The target was a bacterial methyltransferase type 11 domain-containing protein.

Target sequence: MKILDVGCGAAKKEGATGIDVSSYPCVDIVYDLNKYPWPIPDSSFDIALCKDVVEHLDNVIGMMEELHRVLKSGGKIIIYTPHFSNPNSFRDPTHKHHFSYGTFDYFTGDISYPVYSKKKFKMLKKEFIFIKPYALGKWLAKLSTVRYEKYYCHRSPPHGLYFEIEVIK

Starting nanobody, numbered sequentially along the chain: QVQLAESGGGLVQPGGSLRLSCSASGGIDDFLLMGWYRQAPGKQRELVASIFLSGTPPTNYADSVKGRFTISRDNVEKRVYLEMNNLKPEDTAVYYCNALRGFDFYWGQGTQVTVSS

All structures and binding effects described here came from computation rather than experiment.

In the first round, L32F+L100G+G102A+F103Q gave far lower predicted affinity, and the starting design remained the baseline. The variant could not be placed reliably on the target. In the baseline, Phe103 of CDR3 lay against target Leu49, Cys50, Lys51, Ile78, Ile79, Tyr80 and Tyr162. A polar glutamine probably suited this largely hydrophobic patch poorly, although the other changes may have contributed.

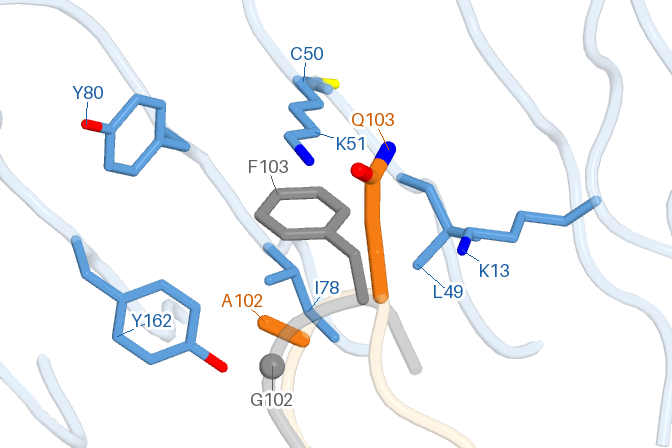
F103Q and G102A overlaid on the baseline pose near target Leu49, Tyr80 and Tyr162, with old side chains gray, new ones orange and target residues blue. Dashes in these pictures mark polar contacts in a single prediction; the text follows the consensus of the predictions, so the two can differ.

L32F+S54T also ranked far worse and yielded no dependable binding mode. Leu32 in CDR1 had packed against target Lys76, Ile78 and Glu164, while Ser54 in CDR2 had grazed the same area. Enlarging both may have crowded it.

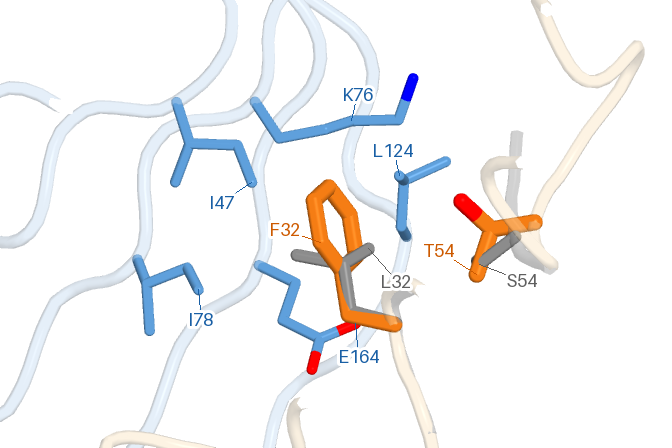
L32F and S54T overlaid on the baseline pose near target Lys76, Ile78 and Glu164.

With T56P, predicted affinity fell sharply and the pose became uncertain. Thr56 in CDR2 had hydrogen bonded to target Lys76 and Glu166 through its backbone, and to Glu166 through its side chain. Proline has neither a hydroxyl nor a backbone NH, so it probably could not sustain this network.

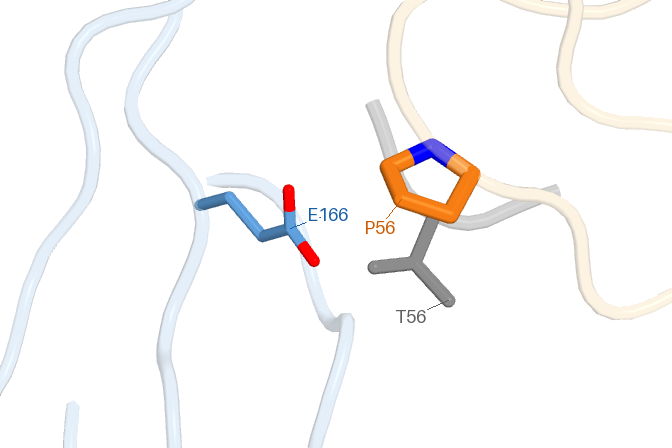
T56P beside target Glu166.

Round four introduced P57S+G102R, which raised predicted affinity and became the baseline. Binder position 57 made no stable contact before or after. In CDR3, Gly102 had only brushed target Ile78 and Tyr162, whereas arginine formed a salt bridge with Glu127 and packed against Tyr162. This plausibly outweighed the loss of the salt bridge between binder Asp104 and target Lys13, though the two changes were not separated.

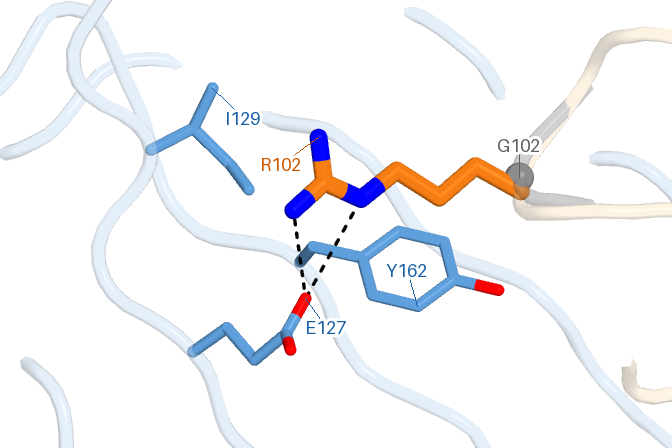
G102R with target Glu127, Ile129 and Tyr162.

L32V was expected to reduce affinity. Valine kept the packing on target Ile78 but lost Lys76 and Glu164, suggesting that it was too short. Elsewhere, binder Asp104 regained its salt bridge to target Lys13, while binder Phe105 lost contact with that lysine.

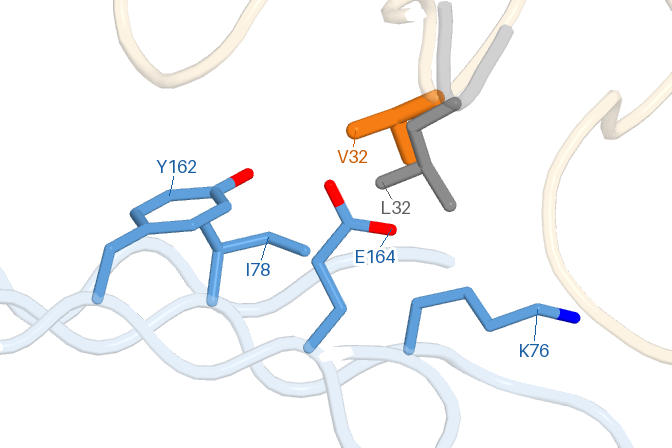
L32V with target Lys76, Ile78 and Glu164.

The same shortening next door, L33V, ranked worse too. Both leucine and valine touched target Met1, and the only contact lost was between binder Phe105 and target Lys13. The contacts offered no clear explanation.

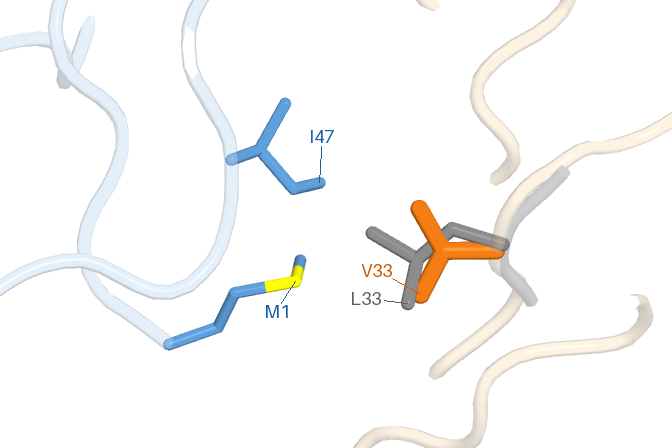
L33V beside target Met1 and Ile47.

For T56I+F105A, the predicted effect was strongly negative, with no trustworthy pose. Isoleucine removed the hydroxyl that had bonded to target Glu166, and alanine removed the CDR3 ring that had rested on target Ile3 and Lys13. Either loss could have been responsible.

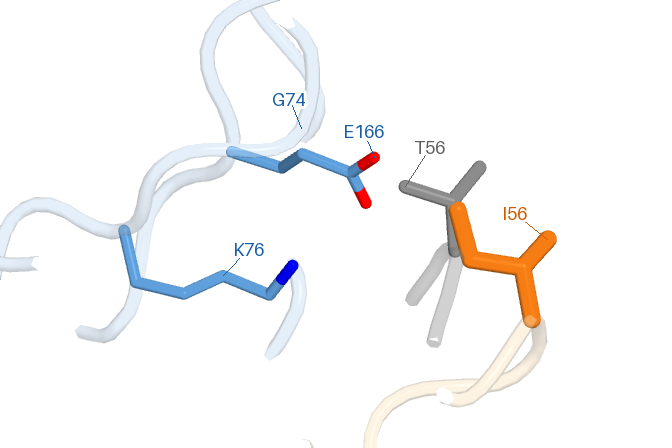
T56I overlaid on the baseline pose near target Lys76 and Glu166.

In round eight, M34I+S54T lowered predicted affinity. Binder position 34 stayed clear of the target, and Thr54, like serine, only skimmed target Lys76, Leu124 and Glu164. The binder's Leu32 lost target Glu164 and its Phe105 lost Lys13, although its Asp104 recovered the salt bridge. Any harm was therefore probably indirect.

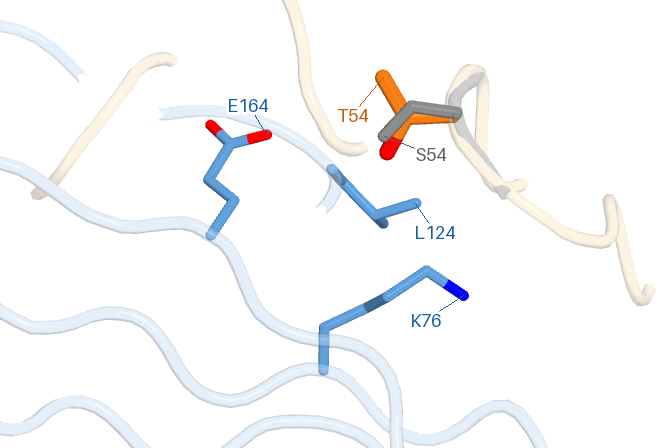
S54T near target Lys76, Leu124 and Glu164.

L33F+F52Y+S54N+L100N ranked far worse, and its placement was unresolved. Binder Leu33 had contacted target Met1, and Phe52 in CDR2 had nestled among target Met1, Asp46, Ile47 and Lys76. Extra bulk at both positions may have overfilled this site, but the polar substitutions at the lightly engaged binder positions 54 and 100 could also have mattered.

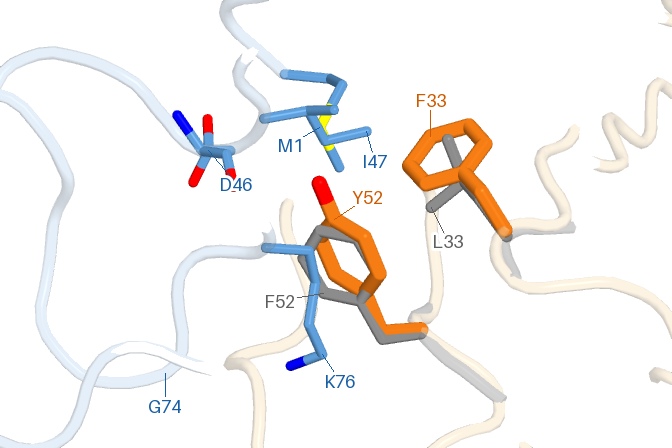
F52Y and L33F overlaid on the baseline pose near target Met1, Asp46 and Ile47.

Predicted affinity dropped steeply with T56I+F103V, again without a reliable pose. The pair removed the hydroxyl facing target Glu166 and shrank the ring spanning the patch around target Leu49 and Tyr80, probably weakening two anchors at once.

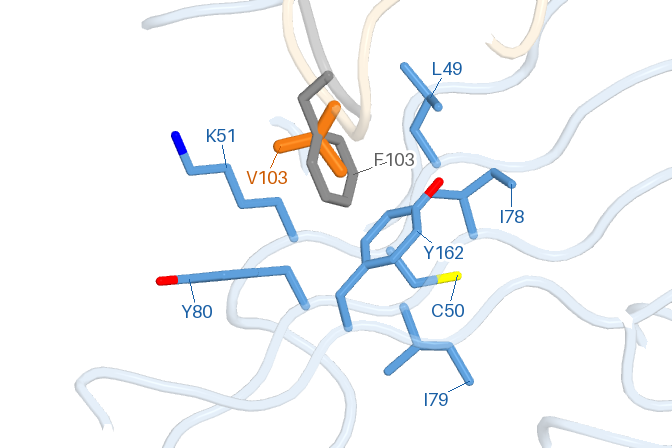
F103V with target Leu49, Ile78, Tyr80 and Tyr162.

Round eleven tested L32F alone, and predicted affinity was lower. Phenylalanine kept leucine's contacts and added target Ile47, and the salt bridge from binder Asp104 returned, but binder Phe52 lost target Asp46. Together with the valine result, this suggested that the site favored a leucine-sized group over simply more contact.

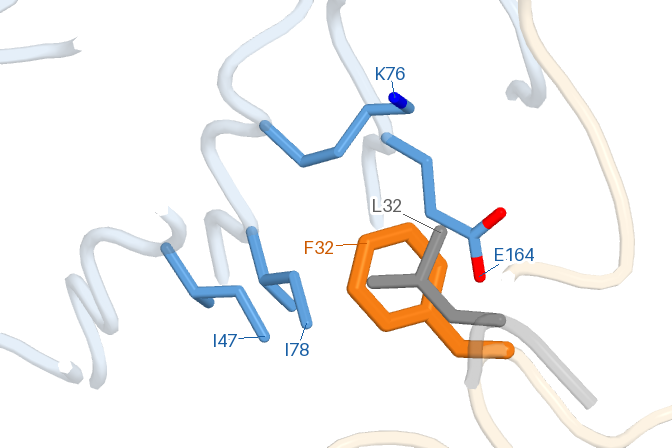
L32F with target Ile47, Lys76, Ile78 and Glu164.

D30N+L32F+L33I+R102K was expected to reduce affinity greatly and gave no credible pose. Asp30 in CDR1 had formed a salt bridge with target Lys125, while lying near the like-charged Glu127. Asparagine gave up that charge, and lysine replaced the flat guanidinium of binder Arg102, which had engaged target Glu127 and Tyr162. With L32F already unfavorable and binder position 33 also altered, no single cause could be assigned.

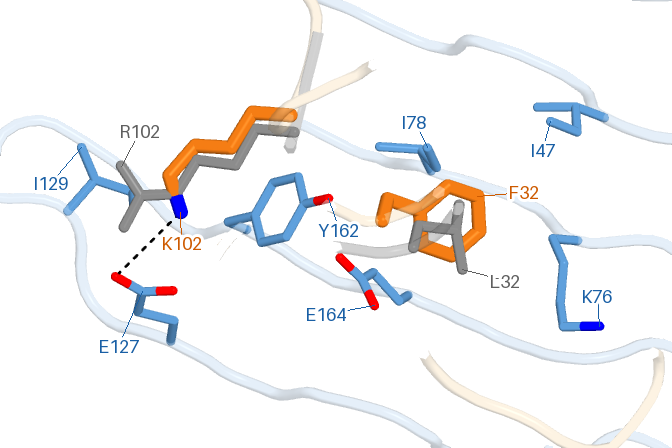
L32F and R102K near target Ile78, Glu127 and Tyr162.

The single change D104L ranked far worse. In the baseline, this CDR3 aspartate had only grazed target Lys13. Leucine made no lasting contact, and binder Phe103 lost target Ile79. These small differences did not account for so large an effect, though a carboxylate may have helped through longer-range attraction or by shaping the loop.

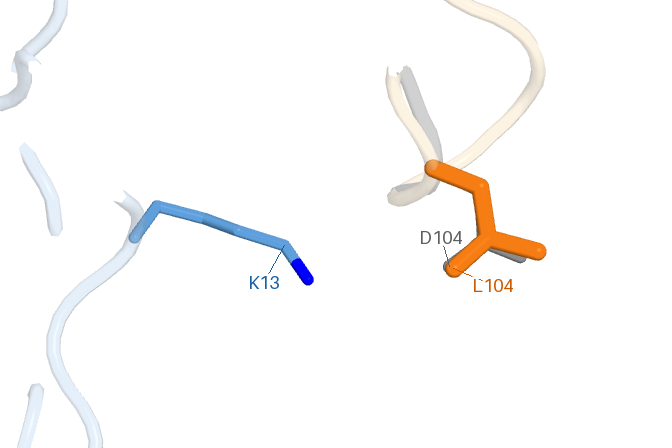
D104L beside target Lys13.

In round fourteen, L32I+S50T+S54R+F103L gave much lower predicted affinity despite several new contacts. Binder Arg54 formed a salt bridge with target Glu164, though close to the positive Lys125. Binder Thr50 and Leu33 reached target Met1 and Ile47, respectively, and binder Ser57 hydrogen bonded to target Gly74 and Lys76. However, binder Leu103 lacked the ring's contacts with target Cys50, Ile79 and Tyr162, binder Ile32 and Thr56 both lost target Lys76, and binder Phe52 lost Asp46. The peripheral gains apparently could not offset the disturbed core.

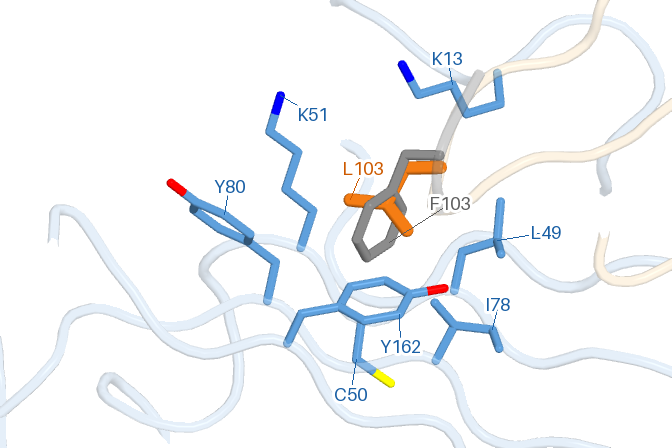
F103L with target Leu49, Cys50, Tyr80 and Tyr162.

On its own, F103D had a strongly negative predicted effect. Aspartate retained the backbone hydrogen bond to target Lys13, formed a salt bridge with Lys51 and hydrogen bonded to Tyr80, but packed only on Leu49 and Tyr80. Broad aromatic coverage therefore seemed more valuable here than polar bonds, consistent with the variants carrying glutamine, valine or leucine.

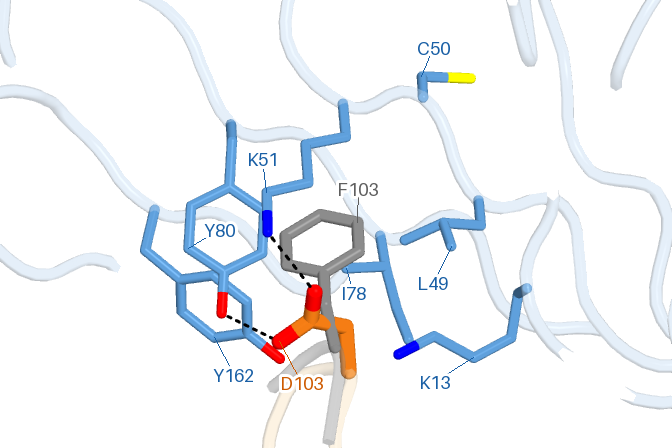
F103D with target Leu49, Lys51 and Tyr80.

P58T ranked better and was carried forward as the baseline. This CDR2 proline had lightly touched target Gly74 and Lys76, whereas threonine made no persistent contact. The interface thus did not explain the gain, which may have reflected a less constrained loop.

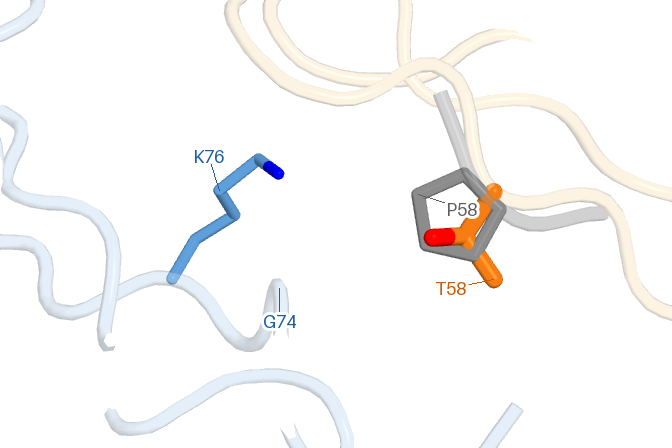
P58T near target Gly74 and Lys76.

With F52L+T56D+L100Y+R102I, predicted affinity fell far below the baseline and no convincing pose emerged. The changes removed the binder's ring beside target Met1 and Ile47, put a negative charge where threonine had bonded to target Glu166, and eliminated the arginine paired with target Glu127. They also enlarged binder Leu100, a marginal contact with target Ile47 and Ile78. Any of these could have contributed.

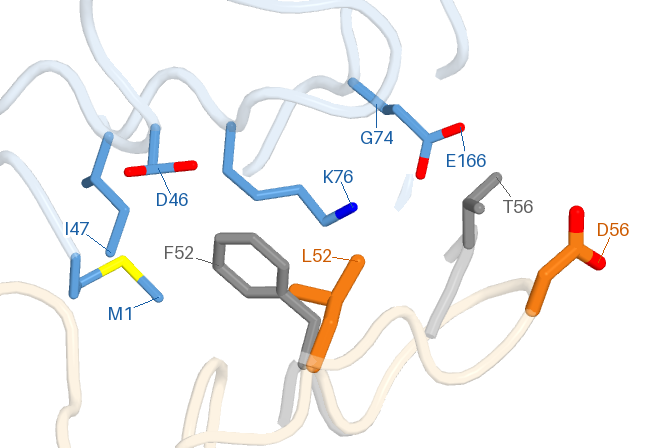
F52L and T56D overlaid on the baseline pose near target Met1, Ile47 and Glu166.

In round eighteen, F31L+M34V+S50D+L53I was expected to enhance affinity and became the baseline. Binder positions 31, 34 and 53 had no stable target contact before or after. In CDR2, Ser50 had scarcely reached target Met1, whereas aspartate packed against it and hydrogen bonded to its backbone, a good partner for a carboxylate. Binder Ser54 gained a hydrogen bond to target Glu164, and binder Leu32 exchanged Glu164 for Ile47. Target Met1 gained binder Thr58 and lost framework Leu47. S50D was the most direct explanation, but it was not tested alone.

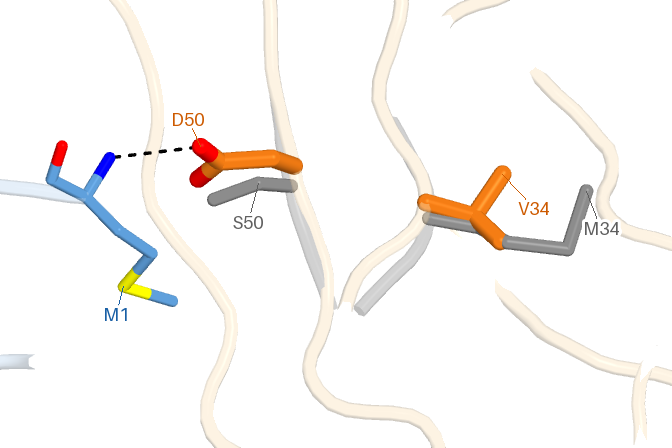
S50D and M34V, with target Met1.

The best design overall carried F31L+M34V+S50D+L53I+P57S+P58T+G102R. Its predicted affinity was far higher than that of the starting nanobody, and its interface was modelled with confidence.

Final sequence: QVQLAESGGGLVQPGGSLRLSCSASGGIDDLLLVGWYRQAPGKQRELVADIFISGTSTTNYADSVKGRFTISRDNVEKRVYLEMNNLKPEDTAVYYCNALRRFDFYWGQGTQVTVSS

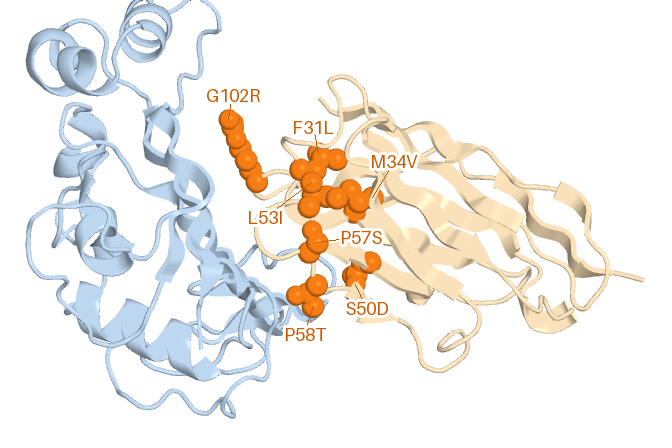
The final complex, with the target pale blue, the binder pale orange and side chains that differ from the start as orange spheres.

Overall, the predictions favored a binder with Phe103 covering the target patch around Leu49, Ile78, Tyr80 and Tyr162, a medium-sized aliphatic Leu32 against target Ile78, and Thr56 hydrogen bonding to target Lys76 and Glu166. The best design also surrounded target Met1 with Leu33, Asp50 and Phe52, and rested Phe105 on target Ile3 and Lys13. Its complementary charges paired binder Asp30, Arg102 and Asp104 with target Lys125, Glu127 and Lys13, respectively. Of these supporting residues, only Leu33 and Asp104 were probed individually.

The predictions disfavored smaller or polar side chains at binder position 103, valine or phenylalanine at 32, valine at 33, loss of the threonine at 56, and leucine in place of Asp104. They favored keeping these residues and making changes around them, such as adding a charge or hydrogen bond at a lightly engaged position or replacing the proline at 58.